Substitutions in a minibinder against a Tn5 dimerisation domain protein

The target was a transposase Tn5 dimerisation domain-containing protein from the Terrabacteria group.

Target sequence: MRPEQPCSIALETDEWQALAAVHLQTTHLPRTPPSLRDAMRWIGQLGGFLARTGDGDPGVKVLWQGFQRLHNLTIMWRLARGT

Starting binder sequence: MERFEILKDSLYRIYKKIFGDEEKAKNFVEKAFEYFKKNNLSEEEFKGAIEYNVLFFYSQQKKDKKLFFKYLEKIDNLSAEEAIKFLEELLKKQ

Here is the predicted structure of the unmutated complex.
């Protein structure tokens, strides 16, 4: 998968919306999903990766933890939307 | 789930602080418990979702996403009771 592609090719709508809601600090999300690169960095942040300026991409361990936390984040997003 | 029922008053206080509206807080907490039952979520799923939801709203109010990730690490290492107590104390310092 190319990092420029929309993250929606790999993530469900609720999943990338949950990531975007936290990253943008809003429930009013744009219609366009973020890139796969941005989504993977956000998932890394969930896993404990400090995404400081100049940092590379998150490693495998951090991504695995981030994906585990993404499950809870997606449920959180469904609650936040009022479902 | 019984553990979270015991903490329900704490959740009401937390969401009252978040929303600034007692009725909205009550409705949100009731809908959250209804969602948990309706969707047959595990205690771990409900714990995680509620705690992440409180942190989400807290970081949104502060307009600082770094607070979400900072406190996420802390609450993931706490029991449900400990995490809710921490979050309630966090909100009182506003």
């Amino acid at each position: 998968m190319r990092p420029e592609q929309p993250c929606s090719i790999a993530l469900e709508t609720d999943e990338w919306q949950a990531l975007a809601a936290v990253h943008l600090q809003t429930t009013h999300l744009p219609r366009t999903p973020p890139s796969l690169r941005d989504a993977m960095r956000w998932i890394g942040q969930l896993g404990g990766f400090l995404a400081r300026t100049g940092d590379g991409d998150p490693g495998v361990k951090v991504l695995w933890q981030g994906f585990q936390r993404l499950h809870n984040l997606t449920i959180m997003w469904r609650l936040a939307r009022g479902t | 789930m019984e553990r979270f029922e015991i903490l329900k008053d704490s959740l009401y206080r937390i969401y009252k602080k978040i929303f600034g509206d007692e009725e909205k807080a009550k409705n949100f907490v009731e809908k959250a418990f209804e969602y948990f039952k309706k969707n047959n979520l595990s205690e771990e799923e409900f714990k995680g979702a509620i705690e992440y939801n409180v942190l989400f709203f807290y970081s949104q109010q502060k307009k600082d996403k770094k607070l979400f990730f900072k406190y996420l690490e802390k609450i993931d290492n706490l029991s449900a009771e400990e995490a809710i107590k921490f979050l309630e104390e966090l909100l009182k310092k506003q």

All structures and binding changes were computed predictions, with nothing measured at the bench.

1. A32L/D64F/L72G altered three binder residues with marginal contacts: Ala32 near target Leu79, Asp64 near target Gln25, and Leu72 near target Leu46 and Arg69. In the modelled complex, the mutant bound far less favorably than the starting design, which remained the current lead. No reliable binding arrangement emerged. Glycine may have loosened helix 4, or the larger side chains may have crowded the interface.

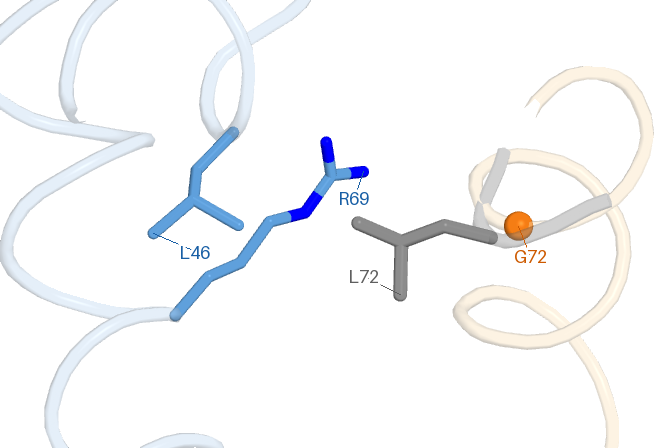
L72G is laid onto the starting design's pose, with the old side chain gray, the new residue orange, and target Leu46 and Arg69 blue. Throughout, dashed lines are the polar contacts of just the one model drawn; some don't hold up in repeat predictions, and the text doesn't count them.

2. I50L/Q60D/L72F changed Ile50, which grazed target Leu79, Gln60, whose backbone hydrogen-bonded to target Gln25, and Leu72 again. The target was predicted to find this mutant a far looser partner. It could not be placed with confidence. Aspartate's weak preference for helices or phenylalanine's bulk might have been responsible.

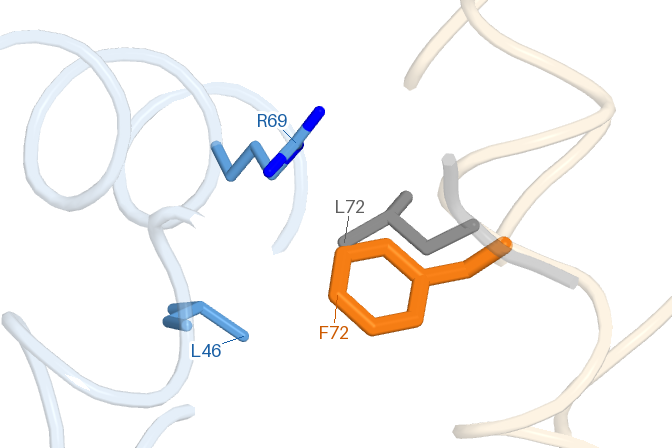
L72F is shown beside target Leu46 and Arg69.

3. I50L alone reshaped the helix 3 side chain at the edge of target Leu79. Binding was expected to persist about unchanged, and the substitution was not kept. Leu50 made the same faint contact, while binder Ala49 gained packing on target Met76. The previous loss therefore probably required Q60D, L72F or both.

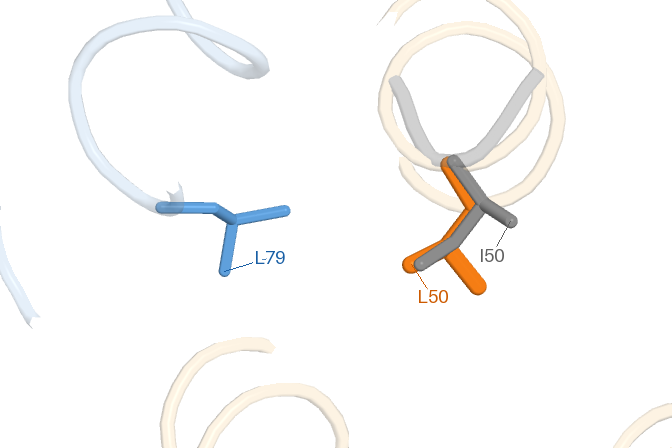
I50L is shown beside target Leu79.

4. A80P replaced a binder alanine in helix 5 that had no lasting contact with the target. The predicted outcome was a more stable complex, and the mutant became the current lead. Pro80 also stayed off the interface. Elsewhere, binder Glu44 hydrogen-bonded to target Asn72, and the backbones of binder Gly48 and target Met76 bonded, while some packing on target His71 and Ile75 disappeared. Proline restricts the backbone, so it may have acted indirectly by adjusting how the helices sat.

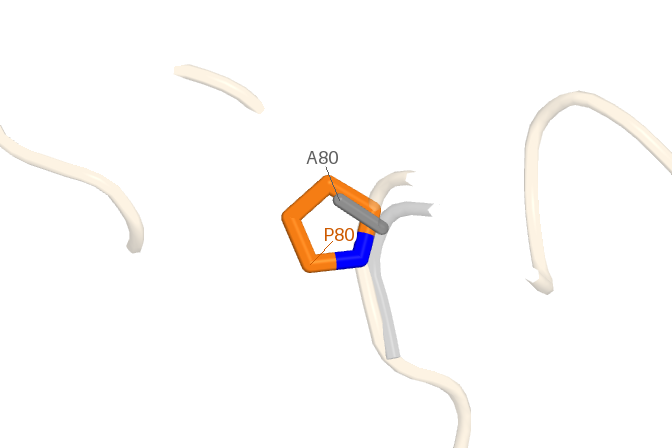
A80P is shown with no target residue near enough to draw.

5. Q60K/F69Y/E73K changed Gln60 beside target Gln25, Phe69 against target Val22, Gln45 and Leu46, and Glu73, which formed a salt bridge with target Arg69. Introducing them gave roughly steady predicted binding, and the current lead stood. Lys60 kept its backbone bond and reached target Thr26, Tyr69 retained the ring's contacts, and Lys73 lost the salt bridge. Either that bridge was dispensable, or gains such as restored packing on target His71 and Ile75 offset it.

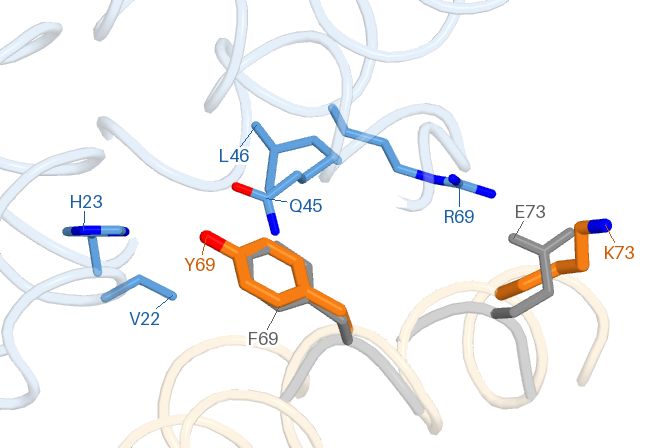
F69Y/E73K is shown with target Val22, His23, Gln45, Leu46 and Arg69.

6. E44L/Y52E/L72E replaced Glu44, hydrogen-bonded to target Asn72, Tyr52, lying across target Asn72, Leu73 and Met76, and Leu72, against target Arg69. This was computed to be a strongly affinity-reducing change and was discarded. Both new glutamates formed salt bridges with target Arg69, but Leu44 disengaged and position 52 lost target Met76. Charge pairing apparently could not compensate for the lost packing and hydrogen bonds.

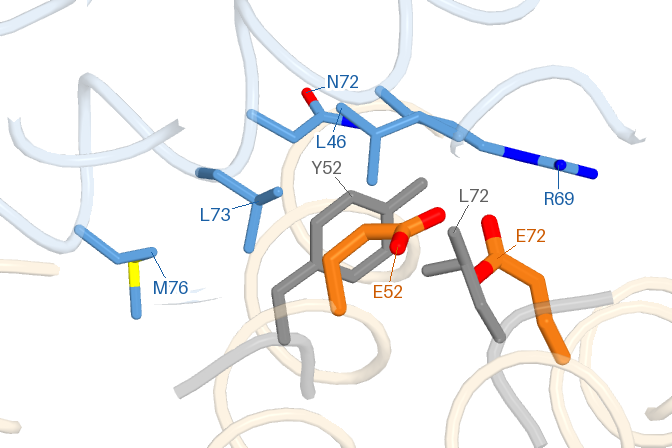
Y52E/L72E is shown with target Leu46, Arg69, Asn72, Leu73 and Met76.

7. K31Y replaced a helix 2 lysine that hydrogen-bonded to the backbone of target Gly82. In the modelled complex, the mutant bound less favorably than the current lead and was set aside. Tyr31 bonded to the backbone of target Leu79 and lay against Leu79, Gly82 and Thr83, but both hydrogen bonds acquired with A80P vanished. Accommodating the ring in this background may have shifted helix 3.

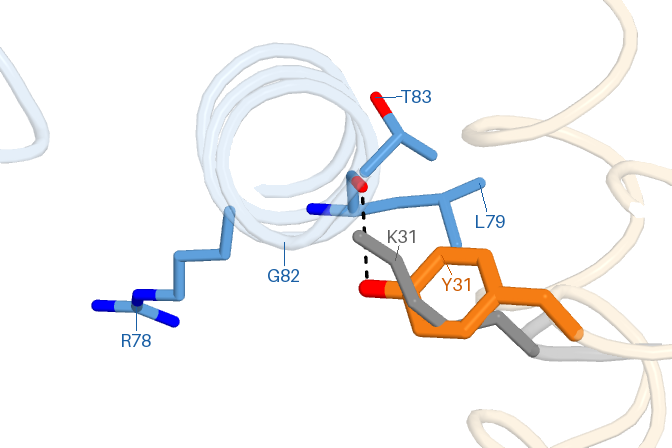
K31Y is shown with target Arg78, Leu79, Gly82 and Thr83.

8. E44L/K47H/F68Y changed Glu44 and Lys47, which respectively bonded to and brushed target Asn72, and Phe68, which rested on target Val22 and Leu73. The target was predicted to find this a much looser partner, so it was dropped. Leu44 and His47 made no lasting contact, while Tyr68 kept the ring's partners. Losing the Glu44 bond or placing a hydroxyl among nonpolar groups could have been costly.

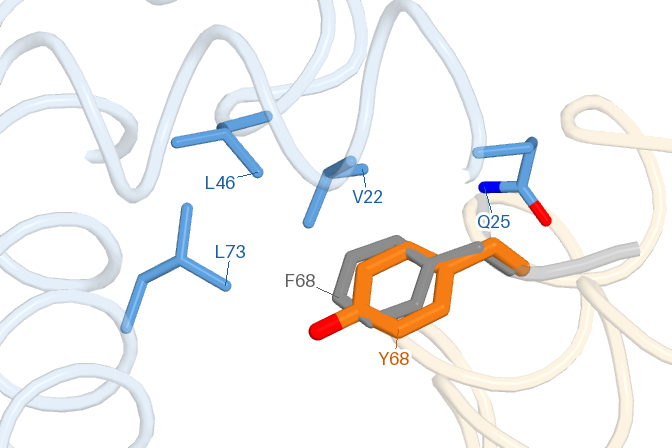
F68Y is shown with target Val22, Gln25, Leu46 and Leu73.

9. F19Y added a hydroxyl to a helix 1 residue with no persistent target contact. With it applied, binding was expected to weaken, and the current lead was retained. Tyr19 also stayed clear, yet the hydrogen bonds gained with A80P disappeared and binder Phe56 left target Ala80. Direct contacts did not explain the result; the hydroxyl may have disturbed the binder's own packing.

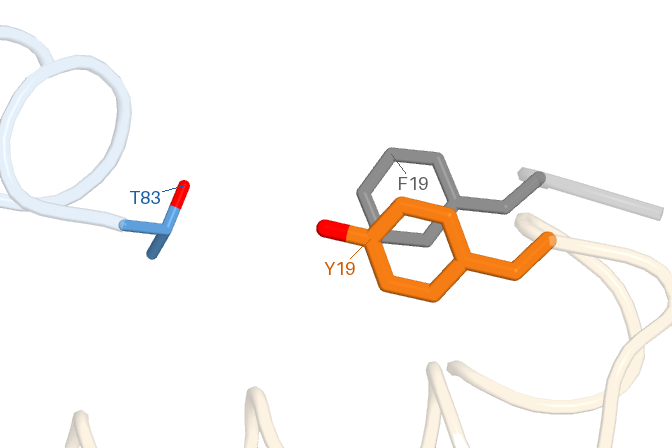
F19Y is shown with target Thr83.

10. K31Y/N53S/F69Y changed Lys31, bonded to target Gly82, Asn53, which skimmed target Met76, Leu79 and Ala80, and Phe69, against target Val22, Gln45 and Leu46. The computed outcome was a stabilized complex, and all three joined A80P in the current lead. Tyr31 rested on target Leu79, Ser53 settled against target Met76, and Tyr69 kept its partners. Packing on target His71 and Ile75 returned. Since K31Y alone had hurt, the smaller serine may have allowed a fit that suited the ring, although no mutant isolated its effect.

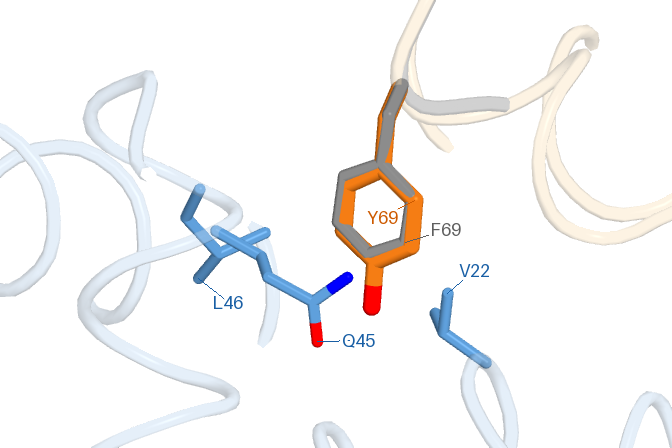
F69Y is shown with target Val22, Gln45 and Leu46.

11. F28Y/A49P/Q60F replaced Phe28, against target Leu79 and Thr83, Ala49, against target Ile75 and Met76, and Gln60, hydrogen-bonded to target Gln25. The change was predicted to reduce affinity and was not adopted. Tyr28 kept its partners, Pro49 traded target Met76 for Asn72, and Phe60 reached target Thr26 but lost the side-chain hydrogen bond. Binder Glu45 released target His71. Proline may have distorted helix 3, though any of the three could have contributed.

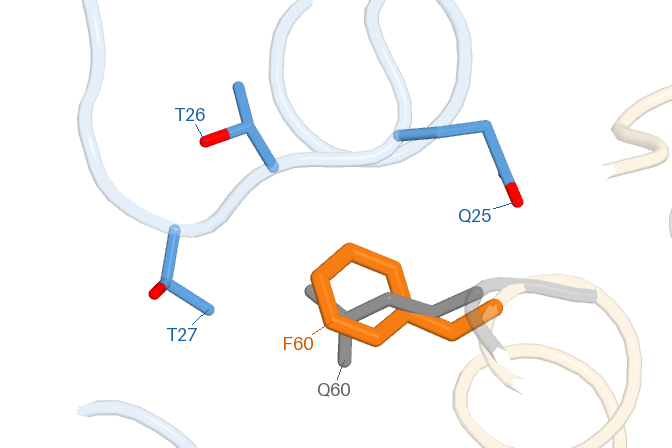
Q60F is shown with target Gln25, Thr26 and Thr27.

12. K65Y replaced a helix 4 lysine lying along target His23 and Gln25. Introducing it gave looser predicted binding, so lysine stayed. Tyr65 touched the same residues, while the backbone hydrogen bond to target Gln25 moved from binder Gln60 to Ser59. The rigid ring may have suited this polar edge less well than a flexible chain.

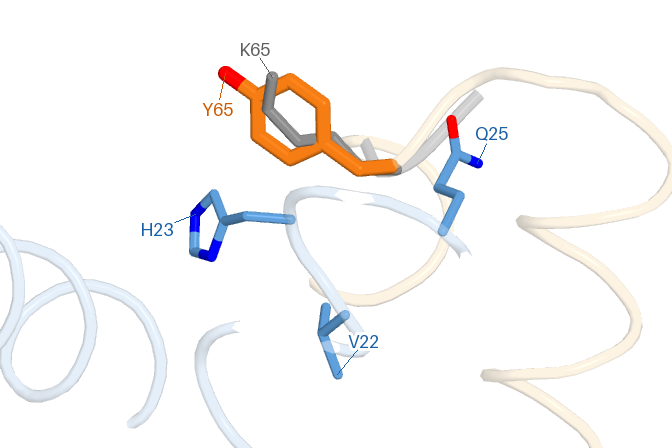
K65Y is shown with target Val22, His23 and Gln25.

13. K66E reversed the charge of a helix 4 residue that made no regular contact with the target. In the modelled complex, the mutant bound about as favorably as the current lead, which stood. Glu66 only brushed target Gln45, and binder Ala49 left target Met76. The position was probably too peripheral for its charge to matter.

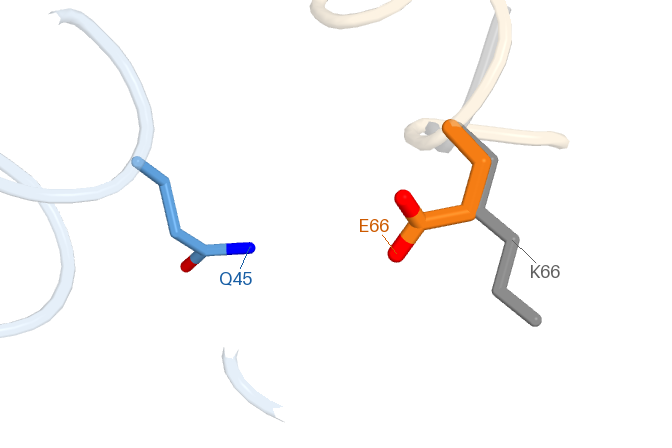
K66E is shown with target Gln45.

14. L72I moved the branch point of the helix 4 leucine that rested on target Leu46. The target was predicted to find this an essentially unchanged partner, and leucine was kept. Ile72 leaned on target Arg69 instead. A nonpolar side chain of the same size apparently served equally well.

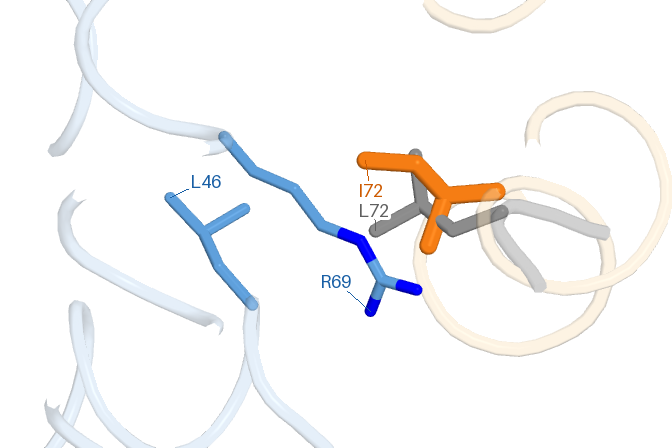
L72I is shown with target Leu46 and Arg69.

15. Y52I removed the helix 3 ring that spanned target Arg69, Asn72, Leu73 and Met76. With it applied, binding was expected to weaken greatly, and tyrosine stayed. Ile52 kept the other partners but, like Glu52 earlier, missed target Met76. Helix 2 contacts also rearranged, with binder Ala32 and Tyr35 leaving target Leu79. The ring's reach probably helped seat the whole binder.

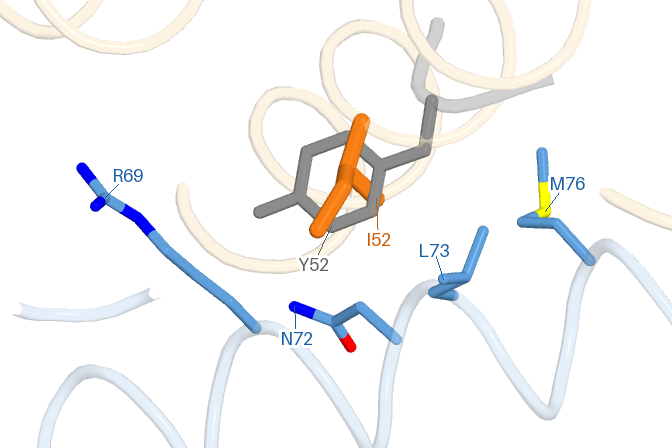
Y52I is shown with target Arg69, Asn72, Leu73 and Met76.

16. F56Y extended the helix 3 ring nestled among target Ala21, Val22, Thr27, Met76 and Ala80. The predicted outcome was a complex of similar stability, and the current lead remained. Tyr56 hydrogen-bonded to the backbone of target Thr26 and gave up packing on Thr27. The gain and loss plausibly cancelled.

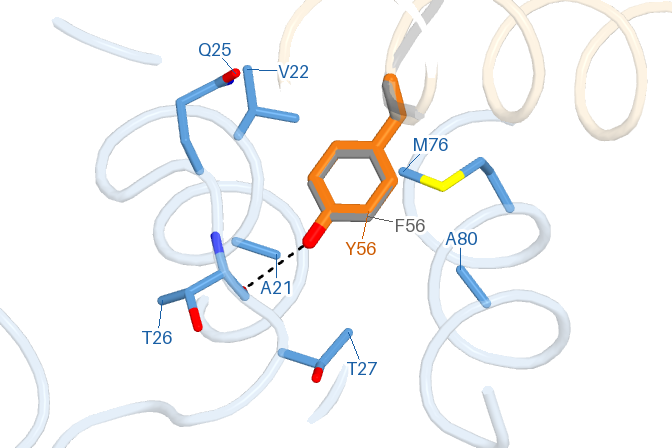
F56Y is shown with target residues including Ala21, Val22, Thr26, Thr27 and Met76.

17. F28Y alone added a hydroxyl to the helix 2 ring against target Leu79 and Thr83. Introducing it gave looser predicted binding, and it was rejected. Tyr28 merely grazed target Leu79 and Ala80, and binder Ala32, Ala49 and Phe56 each lost some packing. The hydroxyl probably suited this nonpolar patch poorly, which may also have contributed to the loss in mutant 11.

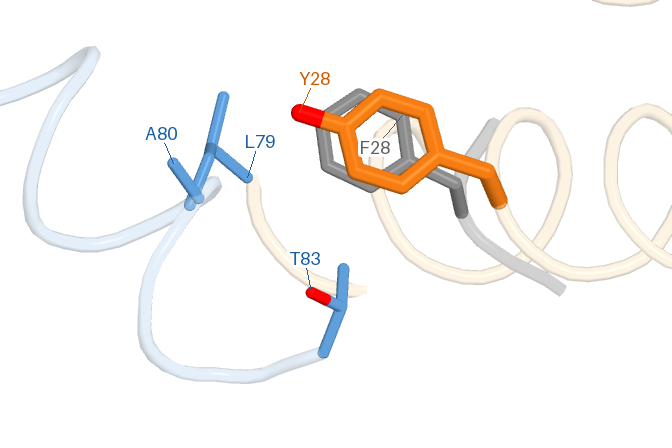
F28Y is shown with target Leu79, Ala80 and Thr83.

The best design was mutant 10, which carried K31Y/N53S/F69Y/A80P and was predicted to bind far better than the starting binder.

Final binder sequence: MERFEILKDSLYRIYKKIFGDEEKAKNFVEYAFEYFKKNNLSEEEFKGAIEYSVLFFYSQQKKDKKLFYKYLEKIDNLSPEEAIKFLEELLKKQ

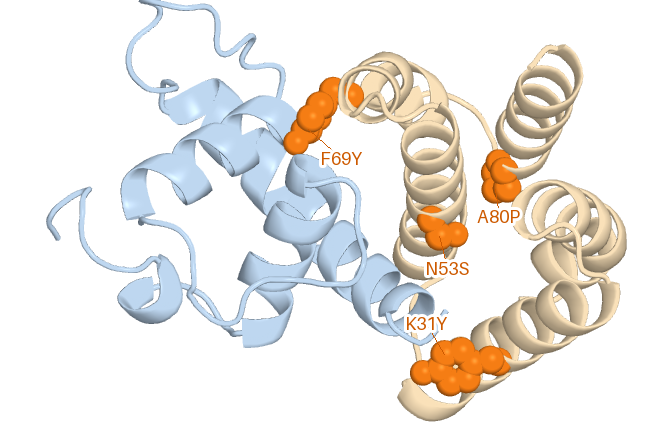
The final complex is shown with the target pale blue, the binder pale orange, and the substituted side chains as orange spheres.

The predictions favored broad nonpolar coverage of the target helix bearing Leu73, Ile75, Met76 and Leu79. The clearest preferences on the binder were a large aromatic residue at 52 and phenylalanine over tyrosine at 28. Binder Tyr31 and Tyr35 added rings around target Leu79, while small residues at 32, 49 and 53 sat close to that helix. Tyr31, Ser53 and Tyr69 were favored only as a set, whereas Pro80 helped by itself from outside the interface.

Binder rings at 56, 68 and 69 surrounded target Val22, with tyrosine tolerated at 56 and 69, and either leucine or isoleucine suited position 72. At the polar rim, binder Glu45 met target His71, binder Ser59, Gln60 and Lys65 met target Gln25, and binder Glu73 and Asp76 paired with target Arg69, although Glu73 appeared replaceable. The predictions disfavored shortening Tyr52, even in exchange for salt bridges, and placing tyrosine at 19, 28 or 65. E44L, A49P, F68Y, aspartate or phenylalanine at 60, and drastic changes at 72 also warranted caution, though they were seen only in combinations.